The target is dihydroneopterin aldolase from Campylobacterota.

Target sequence: MRCTLRLQELTFYAIIGILPHEREVPQKVVIDIEIEYEYNQNSFIDYANVAKIVQDHIKMQKFELVEEALTSTATLLHKKFPQILSLSLTFVKPQILPNVRPSITCNLNFS

Starting nanobody, numbered sequentially along its chain: QVQLQESGGGLVQPGGSLRLSCAASGTDLSEFANGWYRQAPGKERELVASIRLRDKTDYAESVEGRFTISRDNVKNTLYLQMNSLKPEDTAMYYCRDYFSDSWGQGTQVTVSS

A model of the two together, with the target as the first chain:
């Protein structure tokens, strides 16, 4: 059975970006996660575990590029949960600009 | 089942060197980040060094320039080379694999004259 797991507005602080102040001071990030996967009785995806994995990975790696953060996170999730068919990850820097909330979305298919 | 086993601790005189090893099974150390932590009696466990994707490294200020973290992806082993050891480095040293959120049981390092 094909199912979709959604985690919306996963919010935390992380080092992300290439500017000097971005390398020193954590900034607020907001992540939306959409996972399409094949479900059976012995193959579920724990959404609390997904949230922890994504948050810990981005906080620990201190990525410079958002695209690298999203690509690396998608690879990690697929390795943890091989039943994942596709991922949509959206990364928002809500505080970087005064009048706009820039975001990047990456879509990955593993089938 | 994930297992992390530290070795290489011991007694050493000030100014000496030790190389700690952490052999991993049930997890692939190359896929995420790894770290060495230490805990002296009566103190909180502190991060000493970490290694991230593309072998990017971070060090606590107190050990920078003296300690080197590395990993061997073929042997699935994390290392901490400790040079110019000081009595303040005396602690139980733990490895951590962030992917599996696992810790080793620790290896004691004692620096005394």
């Amino acid at each position: 059975m094909r199912c979709t797991l959604r985690l919306q507005e996963l919010t935390f602080y992380a080092i992300i970006g290439i500017l000097p102040h971005e390398r020193e001071v954590p900034q607020k990030v907001v992540i939306d996660i959409e996972i399409e996967y094949e479900y059976n009785q012995n193959s579920f995806i724990d959404y609390a575990n997904v949230a922890k994995i994504v948050q810990d990975h981005i906080k620990m790696q201190k990525f410079e590029l958002v695209e690298e953060a999203l690509t690396s996170t998608a690879t990690l999730l697929h390795k943890k949960f091989p039943q994942i068919l596709s991922l949509s990850l959206t990364f928002v820097k809500p505080q970087i600009l005064p009048n706009v909330r820039p975001s990047i979305t990456c879509n990955l298919n593993f089938s | 089942q994930v297992q992390l086993q530290e070795s290489g601790g011991g007694l050493v005189q000030p100014g000496g060197s030790l190389r700690l090893s952490c052999a991993a099974s049930g997890t692939d150390l190359s896929e995420f980040a790894n770290g060495w932590y230490r805990q002296a009696p009566g103190k909180e466990r502190e991060l000493v060094a970490s290694i991230r994707l593309r072998d990017k490294t971070d060090y606590a200020e107190s050990v920078e320039g003296r300690f080197t973290i590395s990993r061997d992806n073929v042997k699935n082993t994390l290392y901490l080379q400790m040079n110019s050891l000081k009595p303040e480095d005396t602690a139980m040293y733990y490895c951590r694999d962030y992917f599996s959120d696992s810790w080793g049981q620790g290896t004691q390092v004692t620096v005394s004259s």

Every structure here is a model, and the binding outcomes are predicted from those models rather than measured.

## Step 1: A33->Y + L53->Y

A33 in CDR1 rests on target M60, while L53 in CDR2 lies against target Q61 and F63, its backbone hydrogen-bonded to Q61. The prediction flags a possible affinity gain, and this becomes the working design.

Both tyrosines keep the old contacts, and Y53 adds hydrogen bonds to target E68 and the E64 backbone. A ring tipped with a hydroxyl plausibly suits this partly greasy, partly acidic patch, though either substitution could be responsible. Binder D58 loses its salt bridge to target K62.

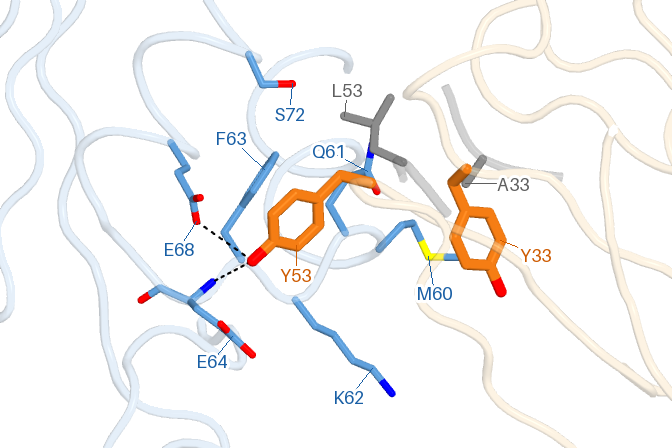
A33->Y + L53->Y near target M60, Q61, F63, E64 and E68, with old side chains gray, new ones orange and target residues blue. The close-ups each come from a single predicted structure, whose polar contacts are dashed; the discussion ignores those that don't recur across predictions.

## Step 2: D28->T + E31->D

In CDR1, D28 grazes target K79, and E31 now hydrogen-bonds to target Q61 through its backbone. Under this variant, predicted binding is essentially unaffected, so the working design stays.

T28 makes no lasting contact and D31 only brushes Q61, suggesting that the old contacts contribute little here.

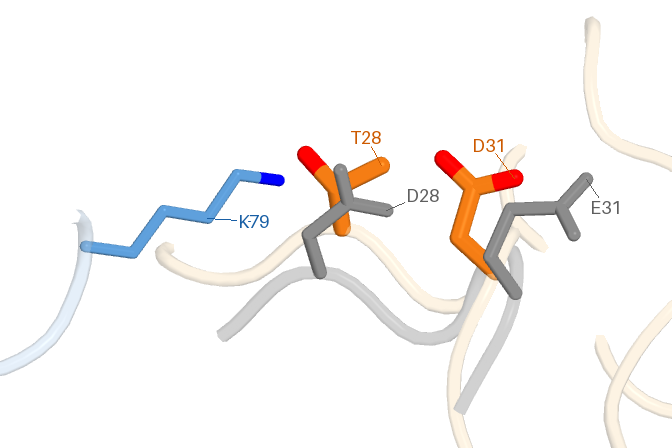
D28->T + E31->D beside target K79.

## Step 3: R52->K + Y53->F + D58->F + Y98->F

Binder R52 lies along target Q61 and K62 and hydrogen-bonds to the Q61 backbone, near the similarly charged R23. Y53 holds its patch around target F63, D58 skims target K62, and Y98 in CDR3 covers target M60. Computationally, the variant binds far worse and is dropped.

It has no reliable placement. Disturbed CDR2 hydrogen bonding is a possible cause, but the substitutions cannot be separated.

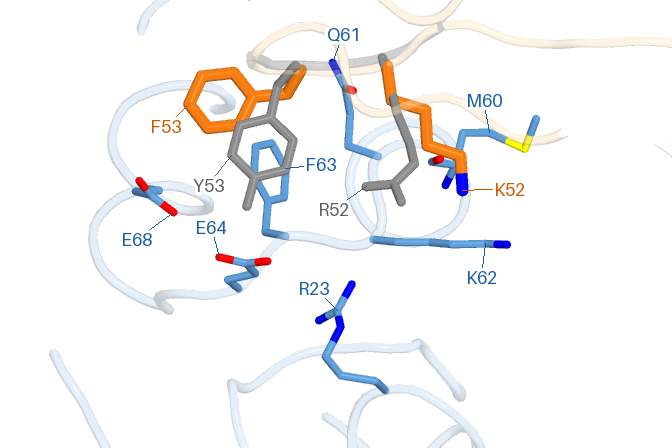
R52->K + Y53->F overlaid on the earlier design's pose, with target R23, Q61, K62, F63 and E68.

## Step 4: R54->Y + K56->F

In CDR2, R54 and K56 form salt bridges with target E68 and E64, respectively. The model flags a large possible loss of affinity, and the pair is discarded.

No convincing complex emerges. Neutral rings cannot replace those positive charges, which probably matter opposite such an acidic patch.

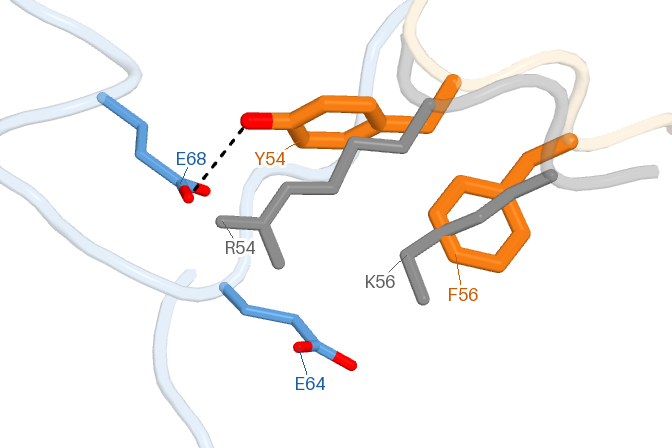
R54->Y + K56->F with target E64 and E68.

## Step 5: F32->L + Y33->G

Binder F32 sits on the target's helical residues H57, L76 and K79, and Y33 leans on target M60. Under this variant, the predicted interaction is favored, and it becomes the working design.

L32 keeps H57 and L76 and gains a backbone hydrogen bond to target Q61. G33 makes no persistent contact, and binder D58 recovers its bridge to target K62. Less bulk or a more pliable backbone may let CDR1 settle better.

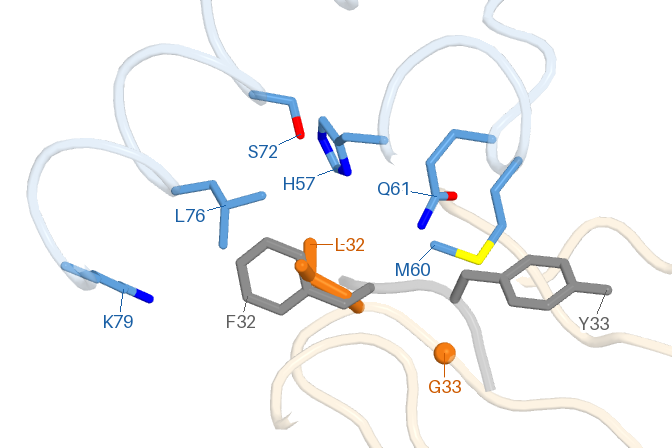
F32->L + Y33->G among target H57, M60, Q61, L76 and K79.

## Step 6: L32->M + Y53->L + D58->N + S100->A

Binder L32 contacts target H57, Q61 and L76, and Y53 contacts target Q61, F63 and the E64 backbone. D58 pairs with target K62, while S100 in CDR3 grazes target K80. Computed binding is far poorer, and nothing is kept.

The model cannot place this binder with confidence. Neutralizing D58 may contribute, but no single cause can be assigned.

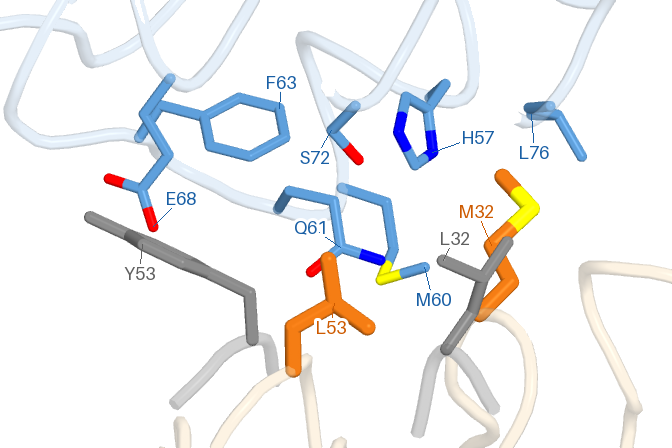
L32->M + Y53->L near target H57, Q61, F63 and L76.

## Step 7: E31->S + Y53->V

In the working design, E31 forms a salt bridge with target K79, and Y53 spans target Q61, F63 and E64. The prediction flags a steep possible drop in affinity, so both residues stay.

The binding mode is unresolved. Serine removes the charge, and valine, short and branched near the backbone, may cover F63 poorly.

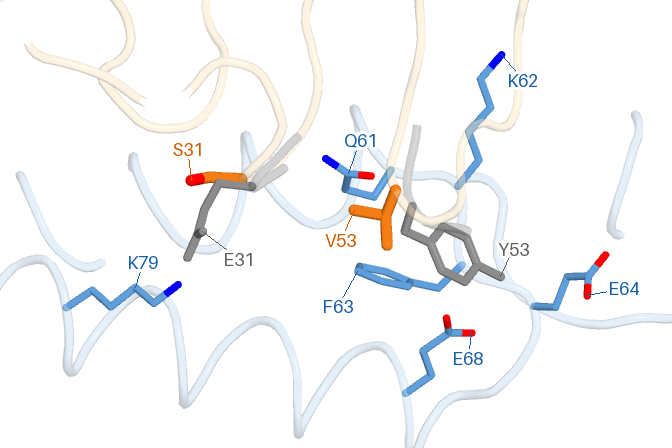
E31->S + Y53->V with target Q61, F63, E64 and K79.

## Step 8: R52->Y + Y53->H

These CDR2 neighbors both hydrogen-bond to target Q61, with R52 lying along target K62 and Y53 along F63. With this variant, the modeled interaction is strongly disfavored, and it is set aside.

No dependable pose is found. Tyrosine may not reproduce arginine's flexible reach to the Q61 backbone, and histidine offers F63 a more polar surface.

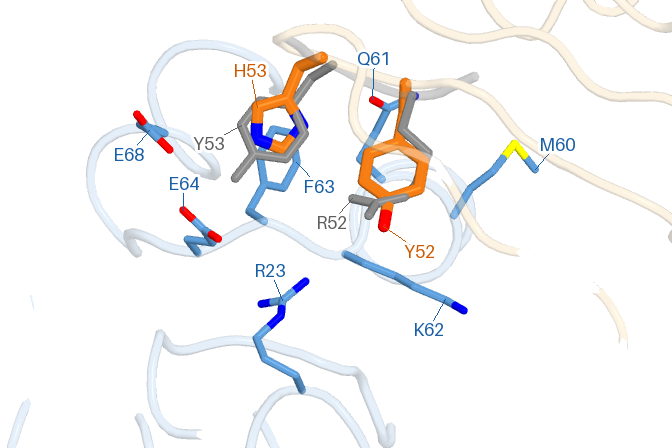
R52->Y + Y53->H around target R23, Q61, K62 and F63.

## Step 9: Y53->F + D101->Q

Binder Y53 hydrogen-bonds to the target E64 backbone alongside its Q61 and F63 contacts, while D101 in CDR3 just reaches target K52. Computationally, the variant binds less well and is not retained.

F53 keeps its backbone bond to Q61 and lies against target F63 and E68, but loses the E64 bond. Q101 brushes target I53, D56 and K80. A ring without its hydroxyl may sit poorly beside acidic E68, though the lost charge at binder position 101 could also matter.

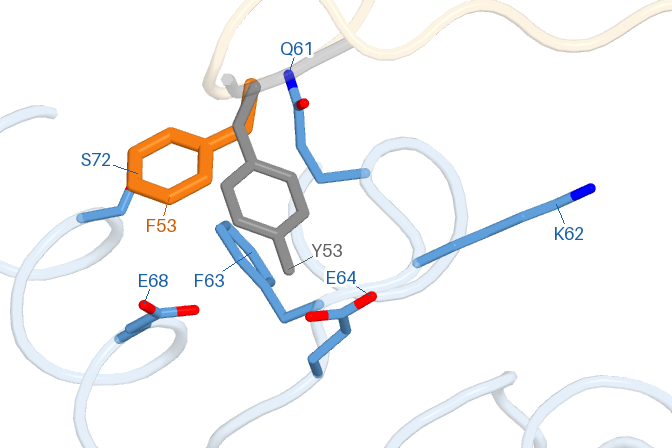
Y53->F beside target Q61, F63, E64 and E68.

## Step 10: E31->N + F99->Y

Binder E31 pairs with target K79. F99 in CDR3 rests on target L76 and K79, its backbone hydrogen-bonded to K80. A possible affinity loss is predicted, and the working design stands.

N31 only skims K79, and Y99 retains just L76. The loosened hold on the target's lysines probably explains the decline, though either substitution could cause it.

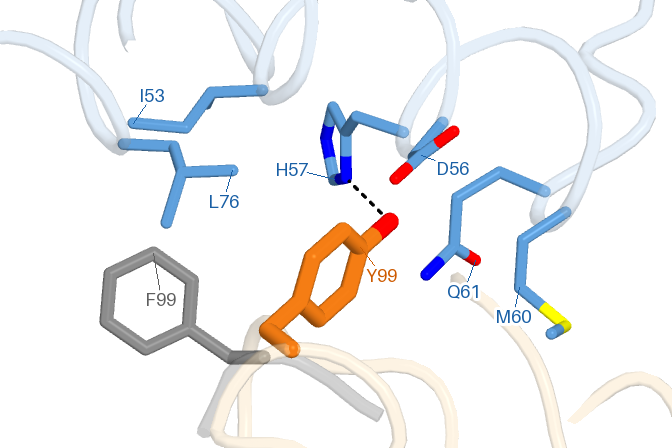
F99->Y, with the old binder laid onto the new pose, near target H57, M60 and L76.

## Step 11: E31->Y + L32->Q

Binder E31 bridges to target K79, while L32 contacts target H57 and L76 and bonds to Q61 through its backbone. Under this variant, predicted binding is about unchanged, and it is not adopted.

Y31 lies against K79. Q32 keeps leucine's contacts, hydrogen-bonds to H57 and reaches target M60. These additions may offset the missing salt bridge.

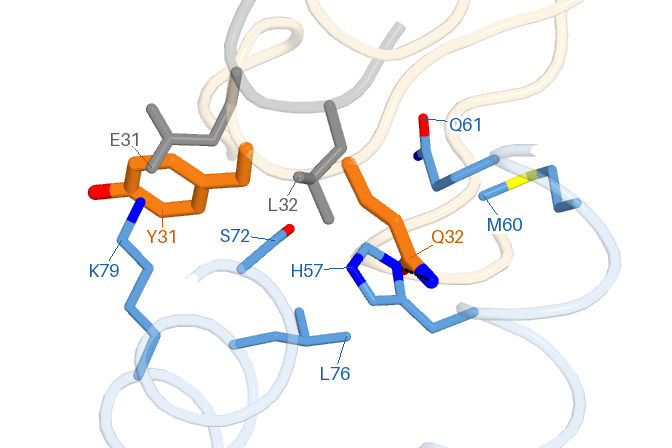
E31->Y + L32->Q with target H57, M60, Q61, L76 and K79.

## Step 12: E31->D + G33->A + Y53->I + K56->Y

Binder E31 and K56 form salt bridges with target K79 and E64. G33 has no regular partner, and Y53 covers target Q61 and F63 and bonds to the E64 backbone. Computed binding is much weaker, and the set is discarded.

No trustworthy complex forms. Losing K56's charge echoes step 4, and isoleucine branches like step 7's valine, but neither cause is isolated.

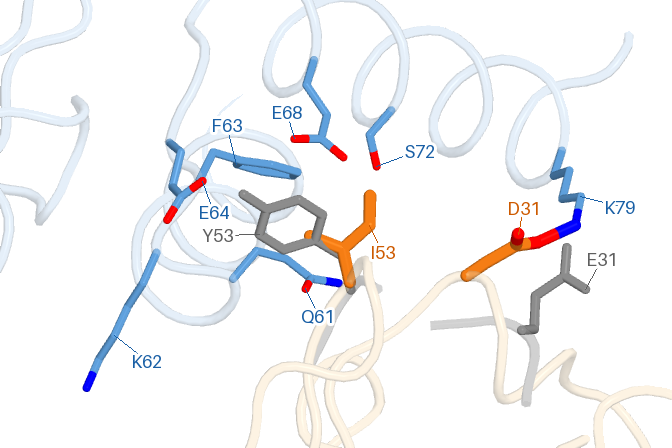
E31->D + Y53->I near target Q61, F63, E64 and K79.

## Step 13: Y53->W + Y98->E

Binder Y53 occupies the patch around target Q61, F63 and E64, and Y98 covers target M60. The model flags a large possible affinity loss, and neither substitution is kept.

The placement is uncertain. Tryptophan may be too bulky, and glutamate would put a charge against a hydrophobic methionine.

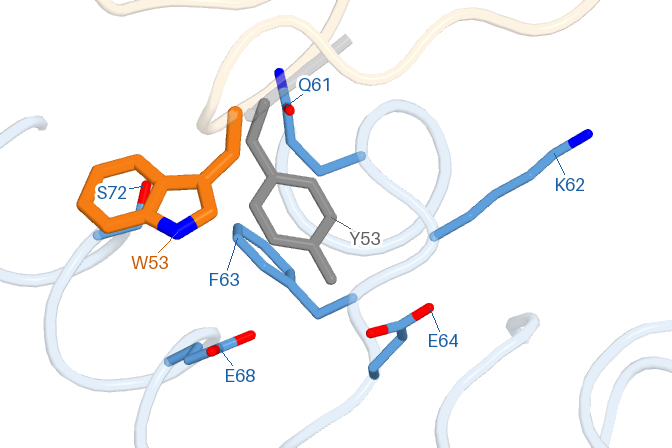
Y53->W beside target Q61, F63, E64 and E68.

## Step 14: R52->Q + D58->Y

Binder R52 runs along target Q61 and K62, bonding to the Q61 backbone, while D58 pairs with K62. Under this variant, the predicted interaction is heavily disfavored, and it is dropped.

Q52 still touches Q61 but bonds to the target M60 backbone instead, and Y58 meets K62 without a salt bridge. Binder L32 loses its bond to Q61, and binder R96 and D101 approach matching charges on target K52 and D56. Disrupted bonding around Q61 and K62 likely outweighs any relief from removing a positive charge near target R23.

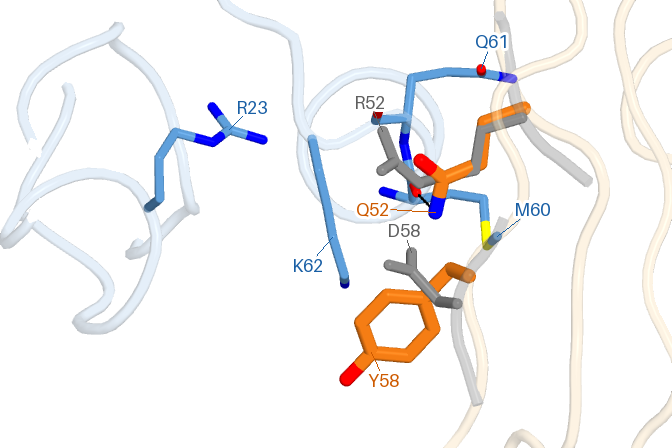
R52->Q + D58->Y with target R23, M60, Q61 and K62.

## Step 15: Y53->L + Y98->F

Binder Y53 contacts target Q61, F63 and the E64 backbone, and Y98 sits on target M60. Computationally, the variant binds more favorably and becomes the working design.

L53 keeps Q61 and F63 but gives up E64, F98 stays on M60, and binder D58 now also nestles against target K62. Phenylalanine may suit methionine better, though the contacts do not clearly explain the gain. Binder R96 and D101 again approach target K52 and D56, so those repulsions seem tolerable. Both substitutions appeared in steps 3 or 6, whose losses therefore probably reflect their companions or context.

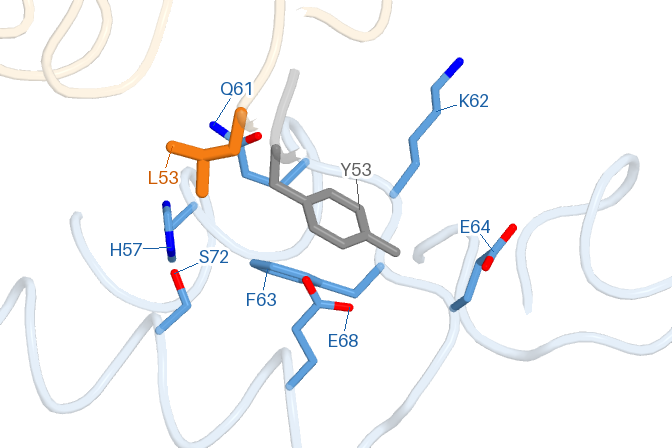
Y53->L near target Q61, F63, E64 and E68.

## Step 16: D28->T + L32->F + L53->Y + F99->Y

Binder D28 has no stable contact, L32 touches target H57, Q61 and L76, L53 touches target Q61 and F63, and F99 meets target L76 and K80. The prediction flags a possible affinity gain, and all are carried into the working design.

T28 stays free. F32 adds target T75 while keeping the Q61 backbone bond, Y53 regains hydrogen bonds to target E64 and E68, and Y99 adds target K79. Binder D101 no longer crowds target D56. Broader coverage plausibly helps, although the credit cannot be divided.

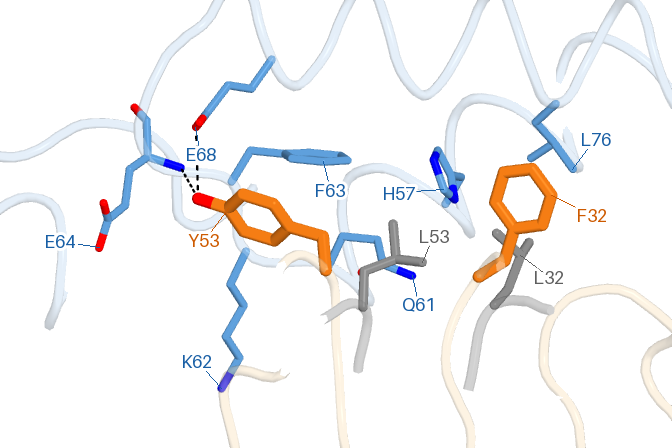
L32->F + L53->Y among target H57, Q61, F63, E64, E68 and L76.

## Step 17: E31->D + R54->Q + D58->H + F98->L

Binder E31, R54 and D58 form salt bridges with target K79, E68 and K62, respectively, and F98 covers target M60. With this variant, modeled binding is strongly disfavored, and the working design stays.

No credible pose results. Removing CDR2's complementary charges is a likely contributor, though the shorter side chains at binder positions 31 and 98 may also matter.

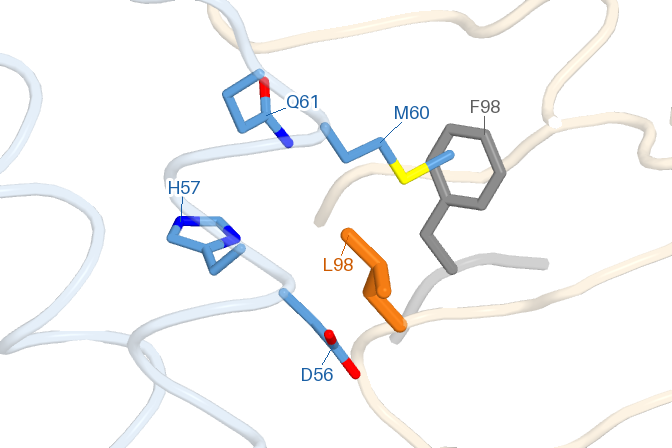
F98->L beside target D56, H57, M60 and Q61.

## Step 18: F32->Y + Y99->F

Binder F32 contacts target H57, Q61, T75 and L76, and Y99 contacts target L76, K79 and K80. Computationally, the variant binds less favorably and is not kept.

Y32 trades T75 for K79, while F99 preserves the old contacts. The added hydroxyl may fit poorly near T75, but so modest a rearrangement leaves the cause unclear.

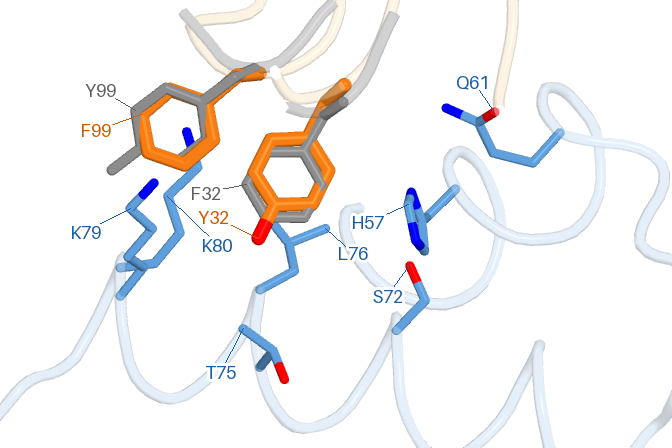
F32->Y + Y99->F with target H57, T75, L76, K79 and K80.

## What this target wants

The best design comes from step 16 and differs from the start by D28->T + A33->G + L53->Y + Y98->F + F99->Y. Its predicted binding is far better, with moderate confidence in the modeled interface.

Final sequence: QVQLQESGGGLVQPGGSLRLSCAASGTTLSEFGNGWYRQAPGKERELVASIRYRDKTDYAESVEGRFTISRDNVKNTLYLQMNSLKPEDTAMYYCRDFYSDSWGQGTQVTVSS

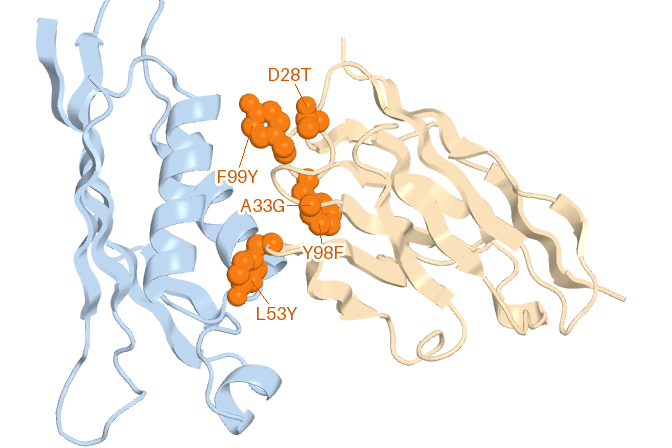
The whole final complex, target pale blue and binder pale orange, with side chains that differ from the start as orange spheres.

The predictions favor a CDR2 that matches the target's K62 to E64 loop and its flanking helices. Binder R52 bonds to target Q61, R54 and K56 pair with target E68 and E64, and D58 pairs with target K62. At binder position 53, tyrosine covers target F63 and adds hydrogen bonds, though leucine also serves.

On the helical surface, they favor phenylalanine or leucine at binder position 32 against target H57 and L76, with glycine at 33. Binder F98 suits target M60, and an aromatic at 99 suits target L76 and K80. Binder E31 usefully pairs with target K79 but appears replaceable, while position 28 contributes little directly.

The predictions argue against replacing CDR2's charged residues, putting valine, isoleucine, histidine or tryptophan at binder position 53, or setting a charge against target M60. Because substitutions always came in combination, these preferences remain inferences.